A phenylalanine on a strand of proteasome assembly chaperone 3, here from birds (Neognathae), is the landmark of this site, with the framework side chains of a nanobody gathered around it. Nothing here is measured: both the structures and the effects on binding are computed.

The target: MAASPIVPSKRREEAVRGVRTEVVCTAFSNSILVVVTQYGKMGTLVYVDPDTVGDNIGRPSLSTKVLLGKDEPLVHVCAKNLVAFVSQEAGNKPVLLAMALKDKTMEGIQALREVIRSCQVW

The starting nanobody: QLQLVESGGGLVQPGGSLRLSCEASGFSVSSLFMGWYRQAPGKQRELVAFITTLGQTIYADSVKGRFTISRDNAKNTVYLQMNSLRPEDTAIYYCAALRISPKGVPLYWGKGTPVTVSS

Folding the sequences together gives this model.
């Protein structure tokens, strides 16, 4: 009998710097889905793509595309800082990041990376 | 509660076409980020295509130019038009929906519709 259609996924819920936080990571062969919520008011969906050709020909770089939510510089910075390591460690795969953050400080983002790492499925 | 029902799969020869449908109930497709994933036997599930509430699209490199995702709000349905099908497109195709809310971003799956591309 074929295995269940459930894909590799890990979920963690914990308080991060005093903020209730839920992370779910799901692995697909050509992408990683990362969901991070601190139950903020506005959710953002960002596609993080490692195959963008930048100003340096022949060197891959990360690009970000806001698919939903307010497209402002802070969203792109948060997205890259949260999941650049995921894309790299997963073999240069794009990451679809859904996030609803309350703590957007650098310290908060760094703490969230550790929770994402505890949900590693790549 | 959100339910997703796929249809339109079947057996088709290489070079043929199929249109998959995913009908949603419980929420309007205009409020969902919907897409298609696929899984061949013994393989890991992969992203095929995604469409946002505003009509922006993402495609896996392997299907760009051959597959088109679209949405019909009146029928509460998302479609995947698959042209120029190849044997490597053989898989079970799953509709997926993502809802962003203050309480989280749950991911929902349909039961899948099989597609076989062979001569």
């Amino acid at each position: 009998m074929a295995a269940s259609p459930i894909v590799p996924s890990k979920r963690r819920e914990e308080a991060v710097r005093g903020v209730r936080t839920e992370v779910v990571c799901t692995a697909f062969s050509n992408s990683i889905l990362v969901v991070v919520t601190q139950y903020g008011k506005m959710g953002t969906l960002v596609y993080v793509d490692p195959d963008t050709v930048g100003d340096n020909i022949g060197r891959p770089s990360l690009s970000t595309k806001v698919l939903l939510g307010k497209d402002e510089p802070l969203v792109h910075v948060c997205a890259k800082n949260l999941v650049a390591f995921v894309s790299q460690e997963a073999g240069n795969k794009p990451v679809l990041l859904a996030m609803a953050l309350k703590d957007k400080t650098m310290e908060g983002i760094q703490a969230l990376r550790e929770v994402i790492r505890s949900c590693q499925v790549w | 509660q959100l339910q997703l029902v796929e249809s339109g799969g079947g057996l088709v020869q290489p070079g043929g076409s199929l249109r998959l449908s995913c009908e949603a109930s419980g929420f309007s497709v205009s409020s969902l980020f919907m897409g298609w994933y696929r899984q061949a036997p013994g393989k890991q599930r992969e992203l095929v295509a995604f469409i946002t509430t505003l009509g922006q699209t993402i495609y896996a490199d392997s299907v760009k130019g051959r597959f088109t995702i679209s949405r019909d709000n009146a029928k509460n349905t998302v479609y995947l038009q698959m042209n120029s099908l190849r044997p490597e497109d053989t898989a079970i195709y799953y509709c997926a929906a993502l809802r962003i809310s203050p309480k989280g971003v749950p991911l929902y799956w349909g039961k899948g519709t099989p597609v076989t591309v062979s001569s």

Numbering runs sequentially along each chain, not by an antibody scheme, and every substitution is in the binder. Initially, binder Y37, Q44, R45 and W109 surround that phenylalanine, target F28, while the CDR loops reach target V35, L45, L67 and their neighbours.

Is the Q56F variant a stronger binder than the starting design? No, it is predicted to be far weaker. Q56, in CDR2, only grazes target K65, V66 and L67. With phenylalanine there, no reliable complex emerges, which suggests too little room for a ring.

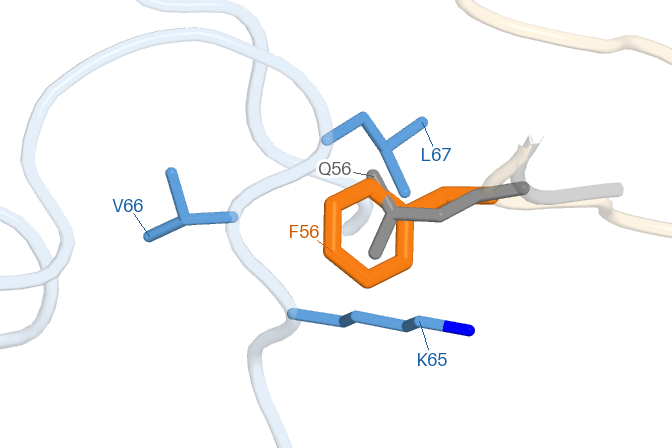
Q56F beside target K65, V66 and L67, with the old side chain gray, the new one orange and the target blue. The close-ups each come from a single predicted structure, whose polar contacts are dashed; only those that persist from model to model count as bonds in the text.

What does T52F do to affinity? Predicted affinity falls sharply. The small CDR2 threonine rests against target L67, and the variant cannot be placed with confidence, perhaps because the ring crowds that contact.

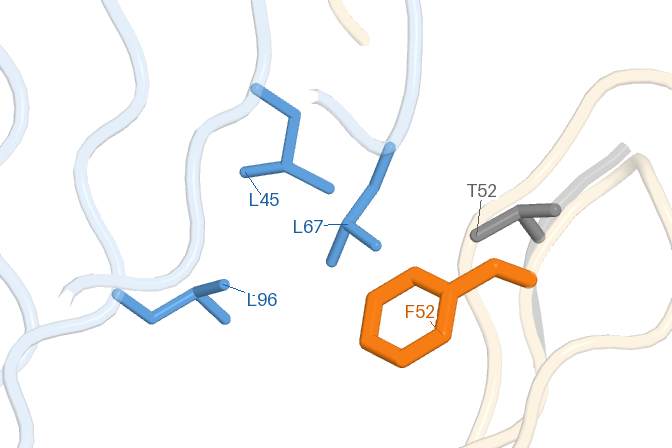
T52F with target L45, L67 and L96.

Would F33Y, I58L and L98Y hurt the binder's grip? Yes, the modelled grip weakens greatly. Beforehand, binder F33 meets target L45 and L68, binder I58 meets target Y47 and L67, and binder L98 skims target L45 and A98. Afterwards the binding mode is uncertain, and no single substitution can be blamed.

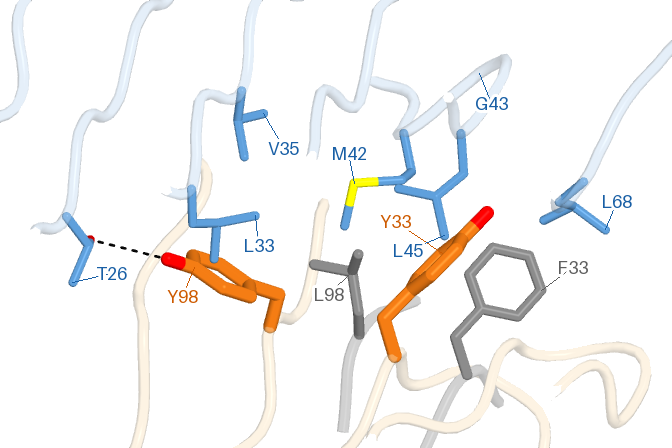
F33Y and L98Y among target L33, V35, L45 and L68.

Does the Q56S variant lose affinity? No, it gains predicted affinity and becomes the current lead. Serine settles against target L67, which glutamine only brushed. Taken with the phenylalanine result, this suggests that a short side chain fits best here.

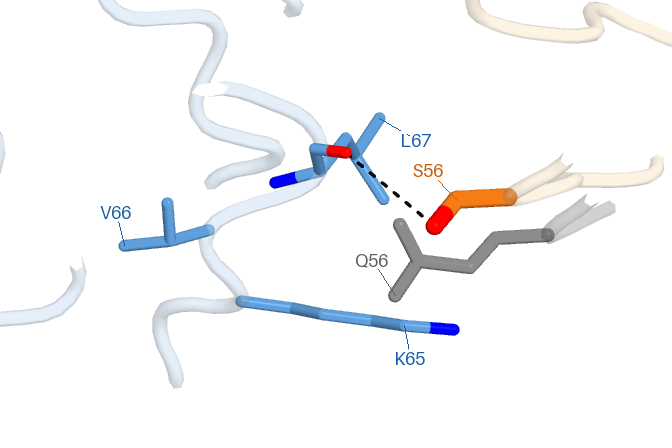
Q56S with target K65, V66 and L67.

Do F50M, T53S and L54S make a stronger binder than the current lead? No, they are predicted to be about equivalent and are not kept. In CDR2, M50 eases away from target L96, S53 still skims target L68, and S54 gives up leucine's packing there. Binder F33 also leaves target L68, but a new hydrogen bond from binder T52 to the backbone of target L67 may compensate.

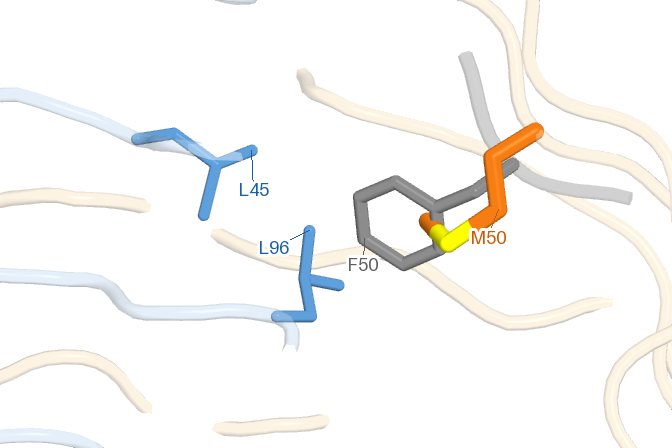
F50M near target L45 and L96.

How does affinity respond to T57N, S101N and V105K? It drops steeply in the prediction, leaving no dependable pose. Binder T57 grazed target K65, binder S101 had no stable partner, and binder V105 lay against target V35. A charge at that nonpolar contact is a plausible cause, though this round does not isolate it.

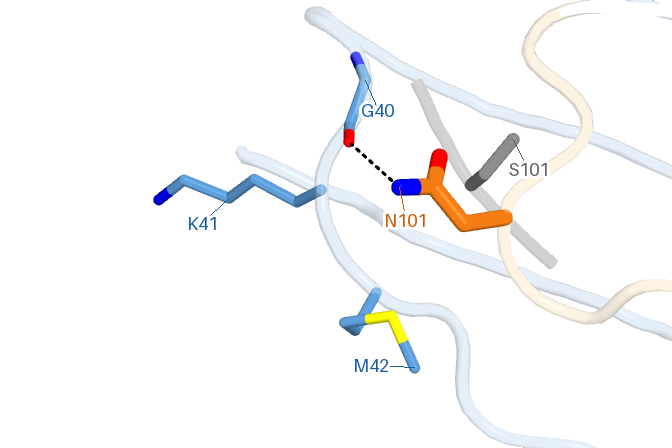
S101N near target G40, K41 and M42.

Would S56R, I58L and L107D loosen the hold? Yes, binding is expected to be much weaker. Binder R56 keeps target L67 and hydrogen-bonds to the backbone of target V66, but brings its positive charge close to target K65. Binder L58 retains isoleucine's contacts, while D107 loses a light touch on target F28 and L33. The pose shifts, and binder Q44 and R45 come off target F28. Both new charges seem poorly placed.

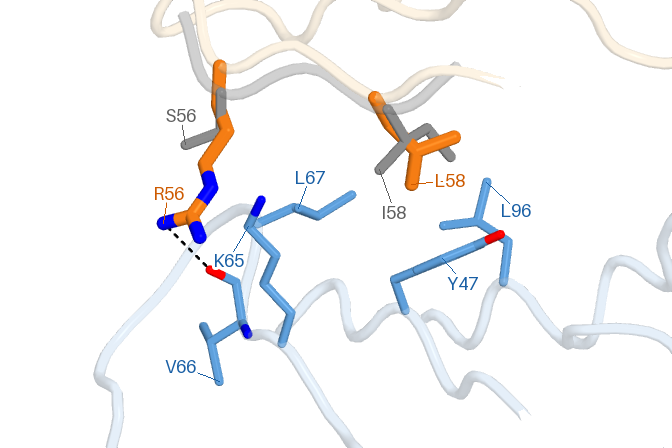
I58L and S56R with target Y47, K65, V66 and L67.

Is affinity lost with I58Y, L98F and V105S? Yes, the computed loss is large, and no trustworthy complex remains. The original side chains met target Y47 and L67, L33, and V35, respectively. The rings may overfill their spaces, and serine offers little nonpolar surface.

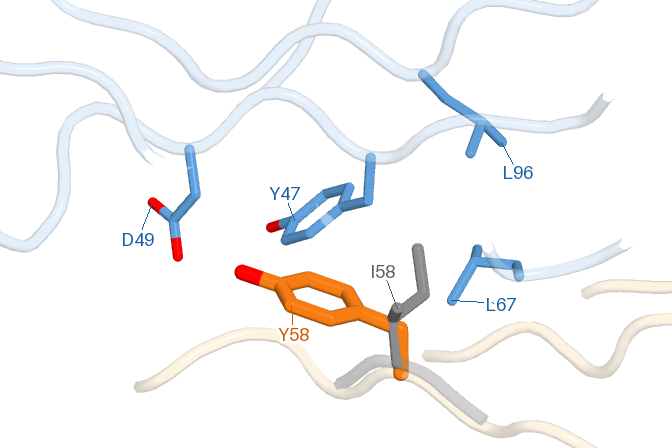
I58Y, laid onto the earlier design's pose, with target Y47, D49, L67 and L96.

Does the variant with L54Y, I58L and K103H bind more strongly? No, it is predicted to be weaker. Binder Y54 trades packing on target L68 for a glancing contact with L67, binder L58 keeps target Y47 but loses L67, and binder H103 grazes target Y39 but no longer E22. Binder F33 leaves target L68 too, so thinner coverage of the leucine pair may explain the decline.

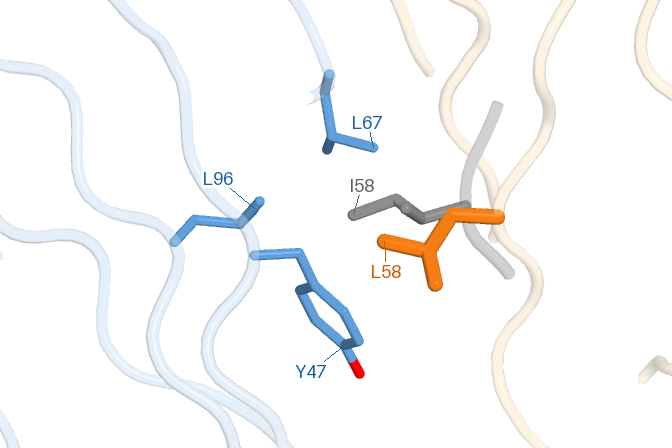
I58L with target Y47, L67 and L96.

What is the effect of S28T, F50M and T53S? Predicted affinity increases, and this becomes the current lead. Binder position 28 stays without a stable partner, M50 lets go of target L96, and S53 still skims target L68. Binder Q39 gains target P5 while binder F33 loses target L68. These contacts do not readily explain the gain. The same two CDR2 substitutions were neutral alongside L54S, so the accompanying change appears to matter.

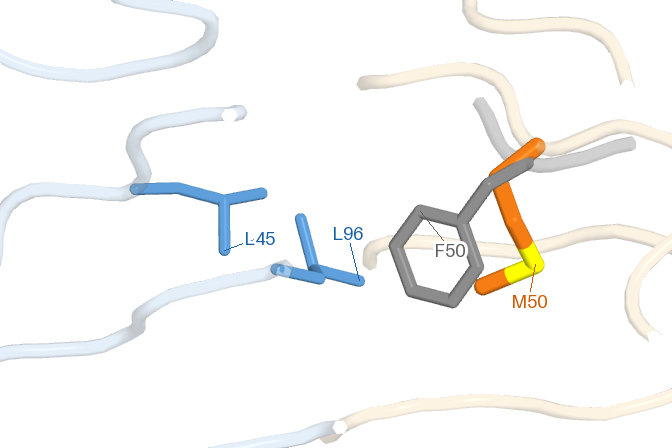
F50M beside target L45 and L96.

Would T52V, S53M and I58T hurt the grip? Yes, severely in the model, which finds no convincing pose. Binder T52 lay against target L67 and L68, binder S53 brushed target L68, and binder I58 covered target Y47 and L67. Removing hydroxyls at 52 and 53 while making 58 smaller and more polar may spoil the fit of CDR2.

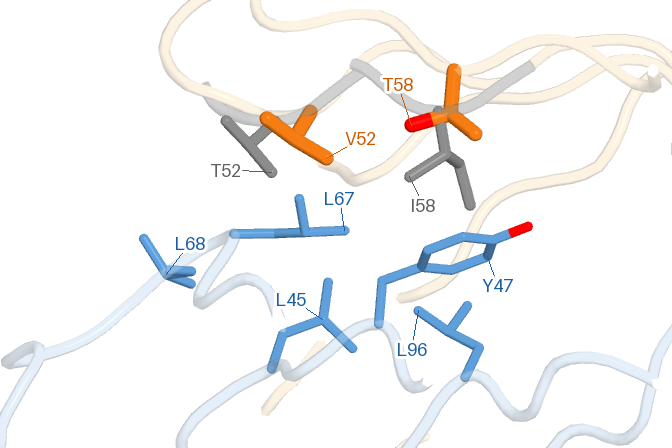
T52V and I58T with target Y47, L67 and L68.

Do F33Y, P102K and K103N cost affinity? No, computed affinity rises, and all three join the current lead. In CDR1, Y33 keeps target L45 and L96 but releases L67. In CDR3, K102 drops proline's faint contact with target Y39 and G40, and N103 grazes target R20 and E22 instead of E22 and Y39. Binder Q39 also leaves target P5. No new packing accounts for the improvement.

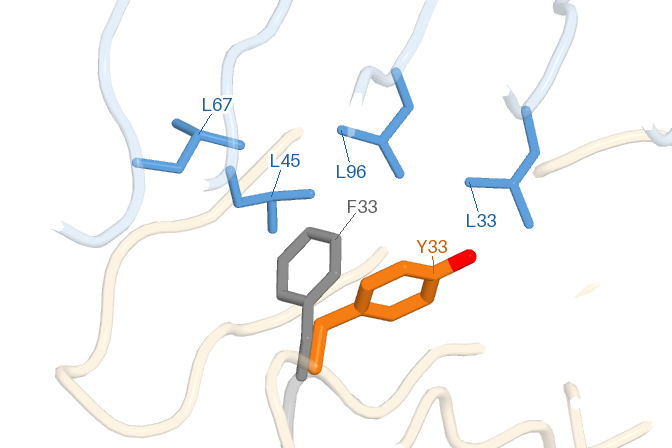
F33Y with target L33, L45, L67 and L96.

Is the binder stronger with I100R, S101T and K102G? No, it is predicted to be far weaker, with no reliable placement. Of these CDR3 residues, only I100 had a steady partner, target V35. Arginine probably suits that greasy surface poorly, though glycine could also loosen the loop.

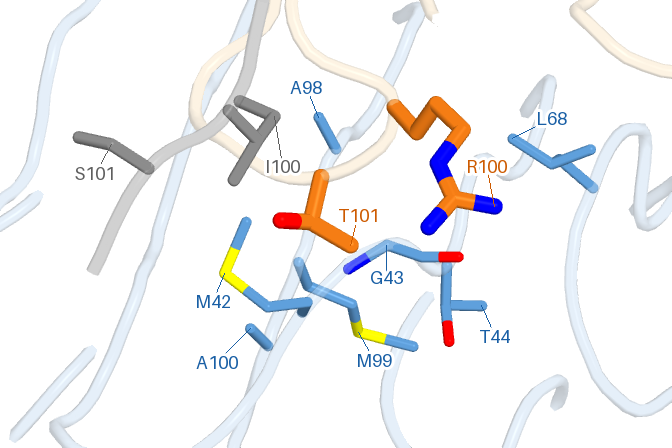
I100R and S101T, laid onto the earlier design's pose, near target M42, G43 and A98.

What happens to affinity with L107Y alone? It decreases greatly in the prediction. This CDR3 leucine spans target F28 and L33, whereas tyrosine keeps only L33. The larger, flat ring apparently cannot nestle against both.

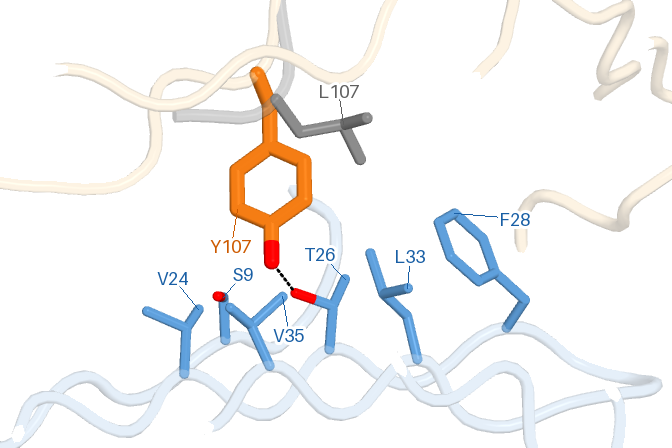
L107Y with target T26, F28, L33 and V35.

Would Y33I, I58L and N103S weaken binding? Yes, by a wide predicted margin. Binder I33 keeps target L45 but swaps L96 for L68, binder L58 loses target L67, and binder S103 remains peripheral. Binder L32, M50 and L98 also lose their packing on target leucines, which seems to outweigh a new hydrogen bond from binder Q44 to the backbone of target A27.

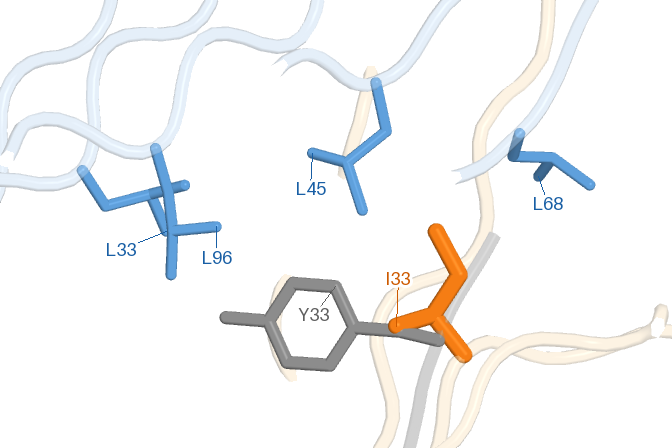
Y33I with target L33, L45, L68 and L96.

Does the G104R variant lose affinity? Yes, the expected loss is large. This CDR3 glycine grazes target E22, yet arginine forms no salt bridge or other lasting contact. The pose shifts, binder L32 and L107 leave target L68 and L33, respectively, and binder S56 loses its hydrogen bond to the backbone of target L67. Glycine may allow a loop shape that arginine cannot adopt.

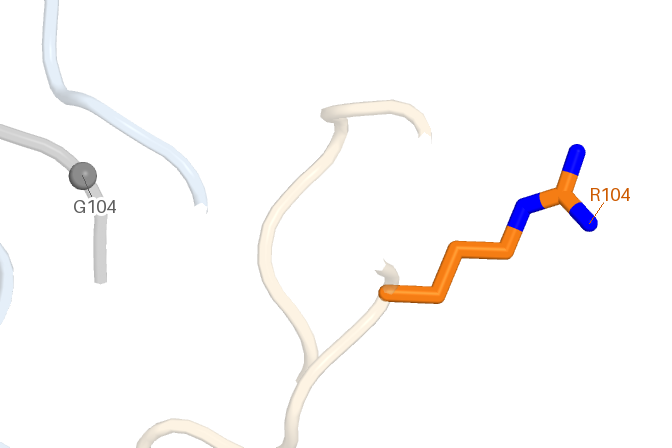
G104R, with the old binder laid onto the new pose and no target residue near enough to draw.

Do Y33F, K102H and N103A give a stronger binder? No, the prediction is weaker. Binder F33 meets target L45 and L96 just as tyrosine does, binder position 102 stays unengaged, and binder A103 loses the light touch on target R20 and E22. Lost polar groups may matter, but the contacts leave the cause open.

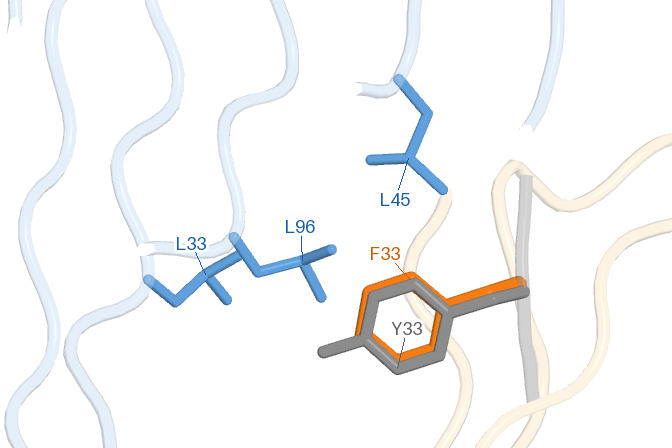
Y33F with target L33, L45 and L96.

The best design in the series carries S28T, F33Y, F50M, T53S, Q56S, P102K and K103N. It has a confidently modelled interface and is predicted to bind far better than the start.

Its sequence: QLQLVESGGGLVQPGGSLRLSCEASGFTVSSLYMGWYRQAPGKQRELVAMITSLGSTIYADSVKGRFTISRDNAKNTVYLQMNSLRPEDTAIYYCAALRISKNGVPLYWGKGTPVTVSS

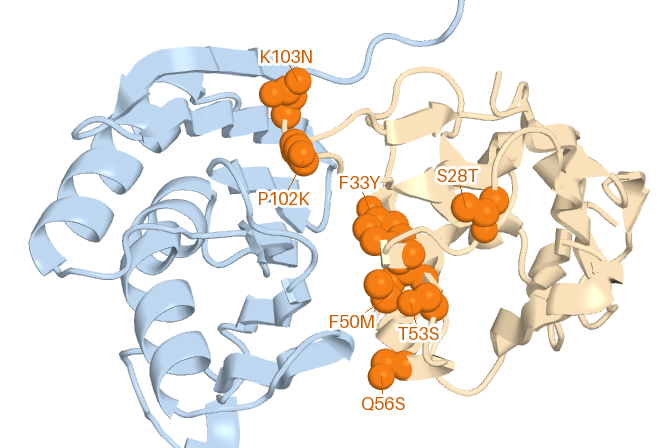
The whole final complex, with the target pale blue, the binder pale orange and side chains that differ from the start as orange spheres.

So what does this target want? The predictions favor close nonpolar coverage of its strands. Binder Y37, Q44, R45, L107 and W109 enclose target F28, with leucine preferred over tyrosine at 107, while the backbones of binder R45 and L47 hydrogen-bond to target S29 and N30. Target L67 is best met by compact residues at binder 52 and 56, threonine and serine, together with M50 and I58. Binder L32 and L54 cover target L68, an aromatic residue at binder 33 covers target L45 and L96, and aliphatic binder L98 and I100 meet target L33 and V35.

The predictions disfavor phenylalanine at binder 52 or 56 and arginine in place of G104. More tentatively, since these substitutions came in groups, they argue against replacing binder I58 or putting charges at 56, 100, 105 or 107.